# Minibinder against tRNA-specific adenosine deaminase

## Sequences and site

The target is tRNA-specific adenosine deaminase, which converts adenosine to inosine in tRNA. The binder is an 84-residue minibinder.

Target sequence: MHKEFTSKDYYFMELALKQAELAFEEDEVPVGAVLVSPEGEVIAEKRNQMLRLCDPTAHAEILALREGAKKLGNYRLLGCKLYVTLEPCAMCAYAMVLARIEELIYATSDPKTGACGSLYNLLQDSRLNHQVMIRKNLCADKSQAILKKFFQQKR

Starting binder sequence: MEELYQEALEAYLKMFADMLEDGASLSELGLENPEESFVDLYYWYVYQDYGDYGGEFDDSLFDEELAEEYGERFAAELEELINQ

The predicted pose of the binder on its target:
């Protein structure tokens, strides 16, 4: 059963959606991510930059986790929440486990590569040293609209 | 190629059923025209496997007749979900 998202949740996801729009304008797959500290402060806002950085791992999530760790001076991001416009793939999901974040919130599912509920769920595998809480479908319509528009222009 | 259209159809129907159950409307999901939306969703589905976001899409994986057929199936199945 879905449950309420707070006004802060919407605010943070809107920031991630703005990053997705910037990726769209740069011809990157339009995914954005926002990392929030335990105190509720935004510590990173990133977007896909695989083409720009010539780096197949330069996903919004990876870039946000790296920047957050640098700003906090700690590669463990205890209590942090990550807002992402698209369900993370296996690489990004495991990066969240390594970073020890508290919670992932994502806008729309990725039925082909999603590792946080669609194909499997790396974030809730009890065999791992850390589990990450998940909430999903926050602003799903807006994220899907950006993604559909992006791939429509590729026809 | 038809197997890929079937795979995408099933994946997206499952995804949208979940979102509708969570309270999203078709309008909120951009599905006012589901047949056309499925064409875009299929491109996104396939594009990830062929890896070049810079436009190296393999046109041989797109077939107008299959797109129309599967778009109609997507629309019909989506309507069925709504009417449950």
């Amino acid at each position: 059963m879905h449950k309420e998202f707070t006004s802060k949740d919407y605010y943070f996801m809107e920031l991630a959606l703005k990053q997705a729009e910037l990726a769209f304008e740069e011809d990157e797959v339009p995914v954005g991510a926002v990392l929030v500290s335990p105190e509720g402060e935004v510590i990173a806002e990133k977007r896909n930059q695989m083409l720009r950085l010539c780096d197949p791992t330069a996903h919004a999530e990876i870039l946000a986790l790296r920047e957050g760790a640098k700003k906090l001076g700690n590669y463990r991001l205890l209590g942090c929440k990550l807002y992402v416009t698209l369900e993370p793939c296996a690489m990004c999901a495991y990066a969240m486990v390594l970073a020890r974040i508290e919670e992932l919130i994502y806008a729309t599912s990725d039925p082909k590569t999603g590792a946080c509920g669609s194909l499997y769920n790396l974030l809730q595998d009890s065999r791992l040293n850390h589990q990450v809480m998940i909430r999903k479908n926050l602003c799903a319509d807006k994220s899907q609209a950006i993604l559909k528009k992006f791939f429509q222009q590729k026809r | 190629m038809e197997e890929l259209y079937q795979e995408a159809l099933e994946a997206y129907l499952k995804m949208f059923a979940d979102m509708l159950e969570d309270g999203a409307s078709l309008s909120e999901l951009g599905l006012e025209n589901p047949e056309e939306s499925f064409v875009d969703l299929y491109y996104w589905y396939v594009y990830q496997d062929y890896g070049d976001y810079g436009g190296e899409f393999d046109d041989s994986l797109f077939d107008e007749e299959l797109a129309e057929e599967y778009g109609e199936r997507f629309a019909a199945e989506l309507e069925e979900l709504i009417n449950q």

Structures and outcomes here were all computed, none measured: a structure prediction model proposed each complex, and its scoring of the interface decided whether binding looked more or less likely.

The site combines target helix residues (M50, L51, A140, D141, Q144, L147, K148, F151, Q152, K154) with K136 on a strand and loop residues including S109, D110, P111, K112, N137 and R155. It offers several positive charges, a proline-containing loop and an exposed aromatic ring, F151. Each step below changed the working design, meaning the best one so far.

## Binder helices 1 and 3 at the P111 loop

Step 1 made the mutation V46A in binder helix 3. The result was far more likely to bind, by the model, and A46 was carried forward. The starting design had no reliable predicted placement, so there were no old contacts to compare. In the new pose A46 only grazed target K112. That contact is too slight to explain the gain; the smaller side chain may simply have eased crowding.

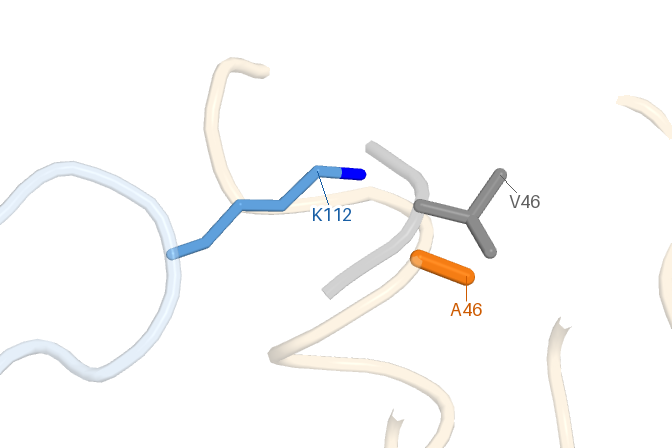
Close-up of V46A with target K112; the old side chain is gray, the new one orange and the target blue. These views use one predicted model apiece and draw its polar contacts as dashes; a bond that most other predictions lack is treated as absent in the text.

Step 2 combined A11Y/F16I, both in binder helix 1. By the model, this pair was far less likely to bind, and the working design stayed as it was. A11 had rested against target P111, while F16 had only brushed Q144. The variant had no dependable pose, so its new contacts are unknown. Tyrosine may have been too large for the space beside P111, but the pair cannot be separated.

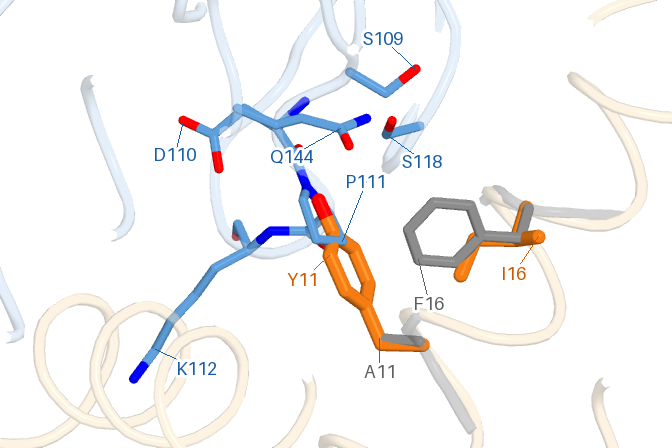
Close-up of A11Y/F16I, laid onto the earlier design's pose, near target P111 and Q144.

Step 3 combined M15T/Y45Q, on binder helices 1 and 3. The model rated it far less likely to bind, and neither mutation was kept. M15 had sat against target S109, and Y45 against P111 and K112, with its backbone also hydrogen-bonded to K112. Both replacements were smaller or less greasy, which probably weakened this packing, though the model gave no trustworthy pose to confirm it.

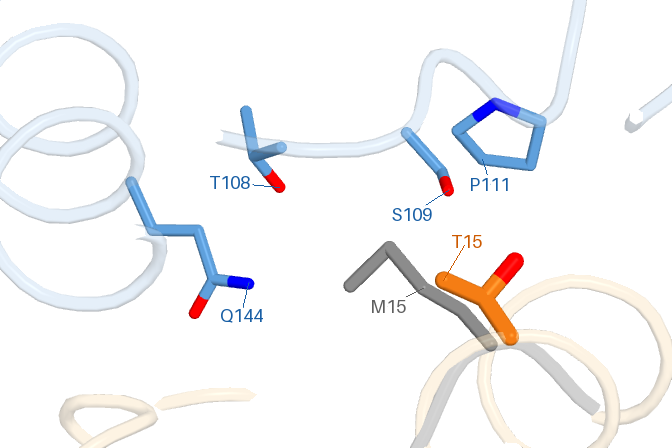
Close-up of M15T, laid onto the earlier design's pose, near target S109, P111 and Q144.

## Binder helix 1 beside N137, A140 and Q144

Step 4 combined M19E in helix 1 with L31F in helix 2. Predicted binding became far less likely, so the working design kept M19 and L31. M19 had lightly touched target N137, A140 and Q144, and L31 had skimmed K148. The variant's placement was uncertain. A charged side chain may have suited the M19 spot poorly, but L31F could equally have contributed.

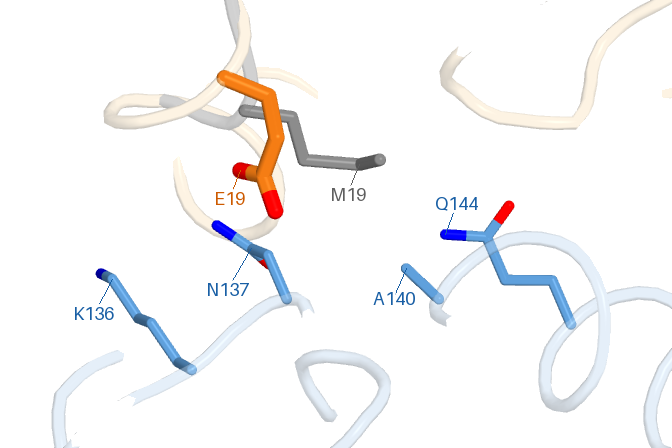
Close-up of M19E, laid onto the earlier design's pose, near target N137, A140 and Q144.

Step 5 tried M19Y alone. It too was far less likely to bind, by the model, and was dropped. The same light contacts with N137, A140 and Q144 were at stake, and again no reliable pose emerged. Tyrosine carries no charge, so here its bulk is the likelier problem.

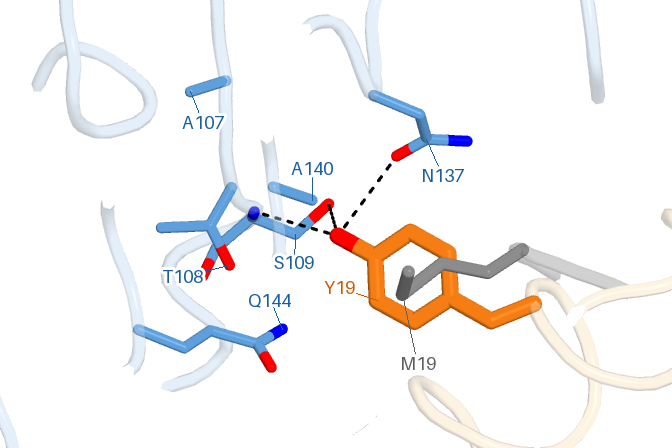
Close-up of M19Y near target N137, A140 and Q144.

## The Q48 loop and the flanking helices

Step 6 made the single mutation Q48Y in the loop after binder helix 3. The model called it far less likely to bind, and Q48 stayed. Q48 had hydrogen-bonded to target D110 and T113 while lying against K112. No clear pose replaced that arrangement. The bulky aromatic ring probably could not stand in for glutamine's compact polar group.

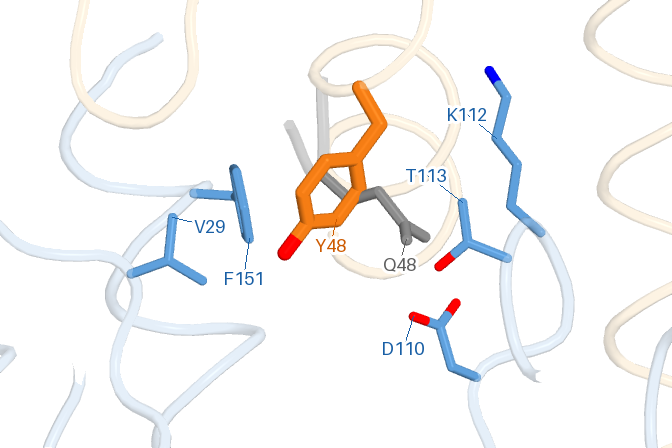
Close-up of Q48Y, laid onto the earlier design's pose, near target D110, K112 and T113.

Step 7 made D40F in binder helix 3. This was far less likely to bind, by the model, and D40 remained. D40 had formed a salt bridge with target R155 and rested on K148 and Q152. Phenylalanine has no charge to pair with R155, a plausible reason for the loss, although the new pose was unclear.

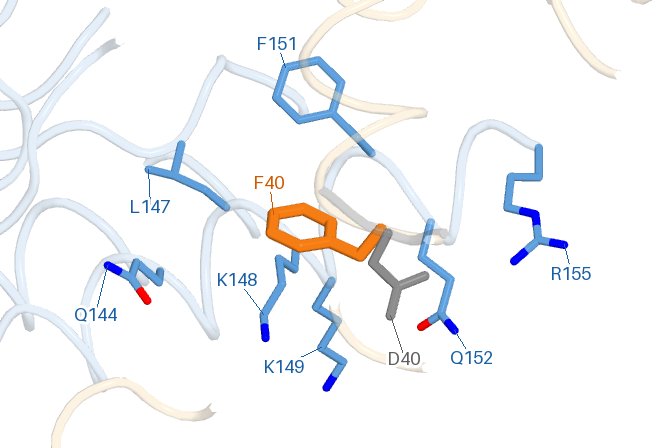
Close-up of D40F, laid onto the earlier design's pose, near target K148, Q152 and R155.

Step 8 combined E2K/F16N in binder helix 1. The prediction was again far less likely to bind, and the working design was unchanged. E2 had no lasting contact with the target, and F16 made only a marginal one with Q144. Those contacts do not account for so large a drop, and the variant's own placement was unresolved.

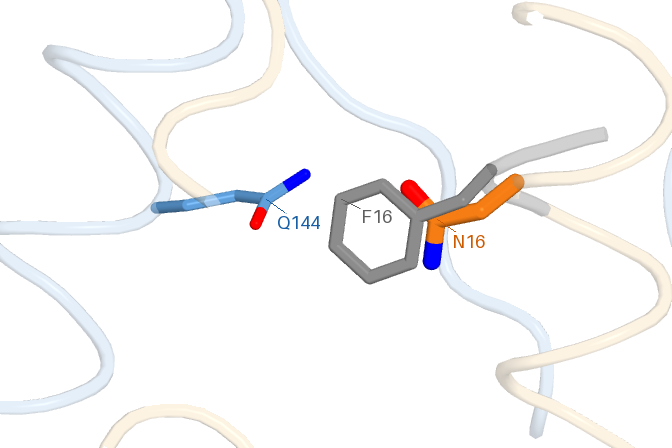
Close-up of F16N near target Q144.

## Binder helix 2 and target K148

Step 9 combined E7Q in helix 1 with L29E in helix 2. The pair was more likely to bind, by the model, and both mutations joined the working design. Position 7 had no steady contact before or after, and L29 gave up a faint one with target Q144. Elsewhere, M19 now lay against Q144 and S37 hydrogen-bonded to K148. Those shifts may have helped, but the mutated residues' own contacts do not explain the gain.

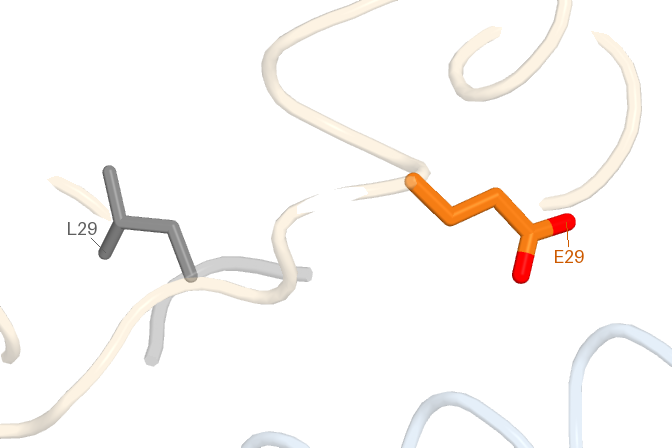
Close-up of L29E, with the old binder laid onto the new pose and no target residue close enough to be drawn.

Step 10 combined M15S in helix 1 with A24H in the following loop. It came out far less likely to bind, by the model, and was not adopted. M15 had rested on target S109, and A24 had come just within reach of N137. Serine is much smaller than methionine and probably lost packing, but A24H may also have done harm, and no firm pose was available.

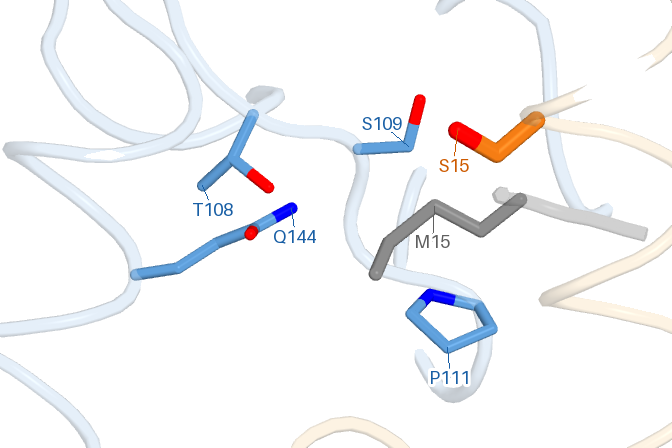
Close-up of M15S near target S109, P111 and Q144.

Step 11 made Q48Y again, now on the updated working design. It was still far less likely to bind, by the model, so Q48 was retained. In this background Q48 hydrogen-bonded to target D110 and leaned on K112. As before, tyrosine gave no settled pose, and its size remains the simplest suspect.

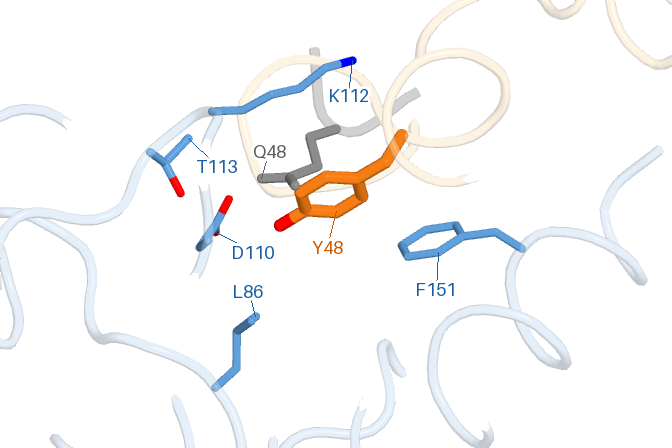
Close-up of Q48Y near target D110, K112 and T113.

Step 12 made G30D in binder helix 2. The change was more likely to bind, by the model, and D30 was carried forward. G30 had made no steady contact, whereas D30 formed a salt bridge with target K148. Pairing opposite charges is a reasonable explanation for the gain.

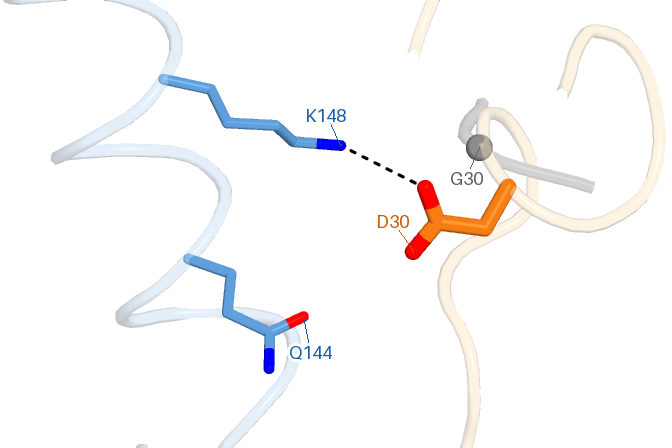
Close-up of G30D near target Q144 and K148.

## The aromatic residues around P111, F151 and R155

Step 13 combined L41F in helix 3 with D59W in a loop. The pair was more likely to bind, by the model, and both entered the working design. L41 had rested on target K148; F41 lay against P111 instead. D59 had touched nothing steadily, while W59 covered R155. Around them, Y12 exchanged its P111 contact for a hydrogen bond to K148, M15 reached Q144, and D22 took over from D18 the salt bridge with K136, with D18's hydrogen bond to N137 also lost. The added aromatic surface probably helped, but the two mutations' shares are unknown.

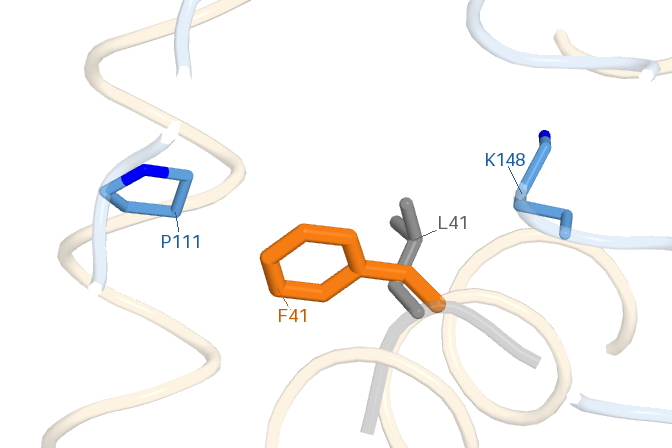
Close-up of L41F near target P111 and K148.

Step 14 combined L26V/D30L, in the loop before helix 2 and in the helix itself. Binding became far less likely, by the model, and both changes were discarded. D30 lost its salt bridge with target K148, and L26 its slight contact with D141. Y43 gained a hydrogen bond to R155 but left Q152; Y53 settled on F151, with its backbone hydrogen-bonded to K154; F57 left R155. Leucine cannot pair with a lysine's charge, which probably mattered, though L26V came with it.

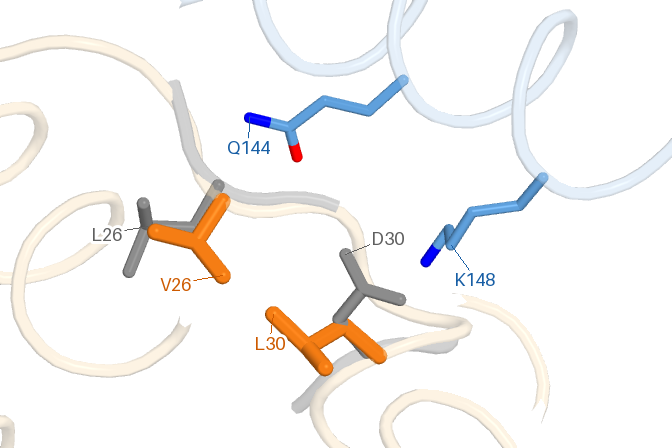
Close-up of D30L/L26V near target Q144 and K148.

Step 15 combined S25G/Y47T, both in loops. It was less likely to bind, by the model, a clear but smaller setback, and was not kept. Position 25 still just met target D141. T47 held on to F151 but lost Y47's contact with K154 and the backbone hydrogen bond to K112, and D22's salt bridge with K136 disappeared. Threonine's smaller, non-aromatic side chain probably covered less of the target.

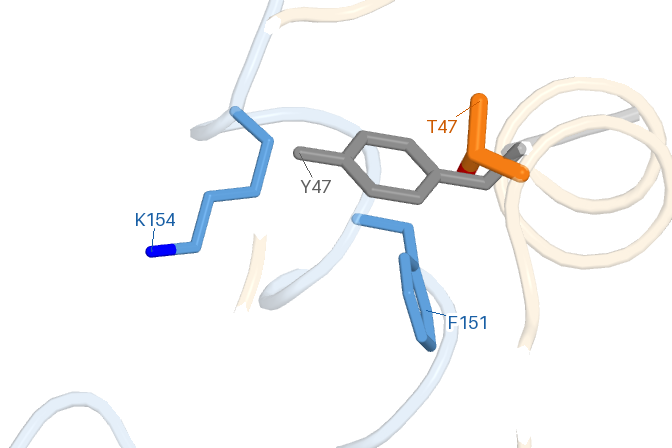
Close-up of Y47T near target F151 and K154.

Step 16 combined Y12K in helix 1 with F41L in helix 3. The model found it far less likely to bind, and Y12 and F41 stayed. Y12's hydrogen bond to target K148 vanished, and L41 moved from P111 to K148. D18 regained its K136 and N137 contacts and M19 met Q144, but Y43 left Q152 and Y45 left P111. Placing a lysine near K148 probably brought like charges together; F41L may have added to the loss.

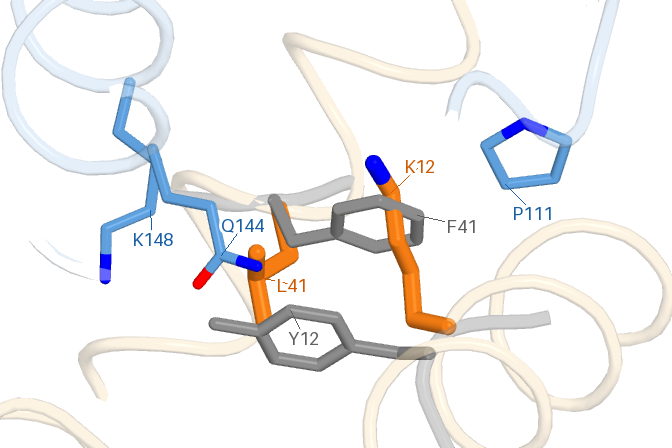
Close-up of F41L/Y12K near target P111, Q144 and K148.

Step 17 made S37Y in binder helix 3. It was far less likely to bind, by the model, and S37 was retained. S37's hydrogen bond to target K148 gave way to a glancing touch from Y37. Y12 returned to P111, losing its own bond to K148; M19 gained Q144 as M15 lost it; and the K136 salt bridge passed from D22 to D18. Tyrosine's bulk probably disturbed this crowded polar spot.

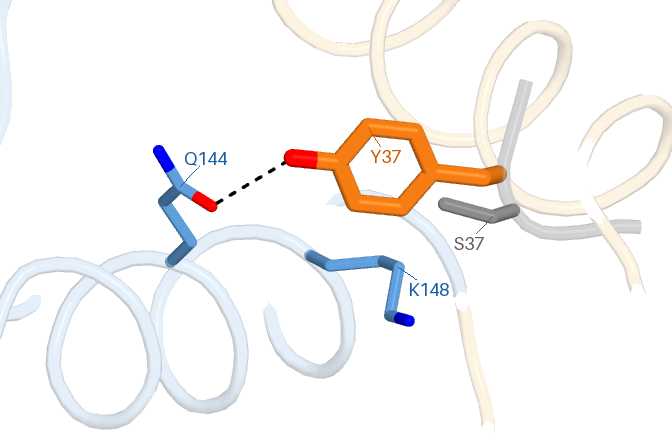
Close-up of S37Y near target Q144 and K148.

## The complete interface

The best design was the one reached at step 13, carrying V46A, E7Q, L29E, G30D, L41F and D59W. The model rated it far more likely to bind than the start, with a confident interface.

Final binder sequence: MEELYQQALEAYLKMFADMLEDGASLSEEDLENPEESFVDFYYWYAYQDYGDYGGEFDWSLFDEELAEEYGERFAAELEELINQ

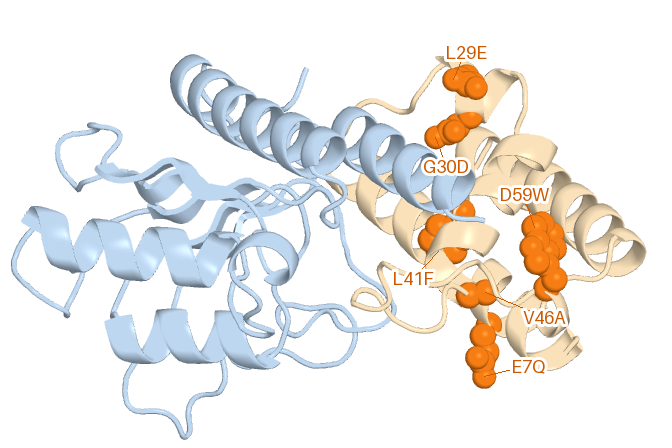
The whole final complex, with the target pale blue, the binder pale orange and the side chains that differ from the start shown as orange spheres.

## What this target wants from a binder

The predictions favored a binder that answered the target's lysines with acidic or small polar groups. D30 and D22 paired with K136 and K148 respectively in reverse order: D22 met K136, and D30 met K148, where Y12 and S37 also hydrogen-bonded. The gain from G30D was isolated, as was the loss from S37Y. D40 also favored staying acidic, since D40F failed alone in the predictions.

Around P111 and K112, the favored surface was snug and mostly greasy: A11, M15, F41 and Y45, with a small A46 behind them. Q48 was best left as glutamine, because tyrosine was rejected in two backgrounds. M19 suited an uncharged, flexible side chain; tyrosine was unfavorable alone, and glutamate was unfavorable alongside L31F. Both small polar replacements for M15 scored poorly, but always with a partner mutation, so that lesson is tentative.

Over F151 and R155, the predicted interface relied on aromatic residues: Y43, W44, Y47, Y50, F57 and W59. Only positions 47 and 59 were varied here, each alongside another mutation, so their individual value is unproven.

The predictions advise against adding positive charge near K148, putting bulk into tight polar spots, or trimming the side chains that cover the P111 loop. They also leave some results unexplained, notably those of V46A and E7Q/L29E, a reminder that contacts alone do not capture everything the model rewards.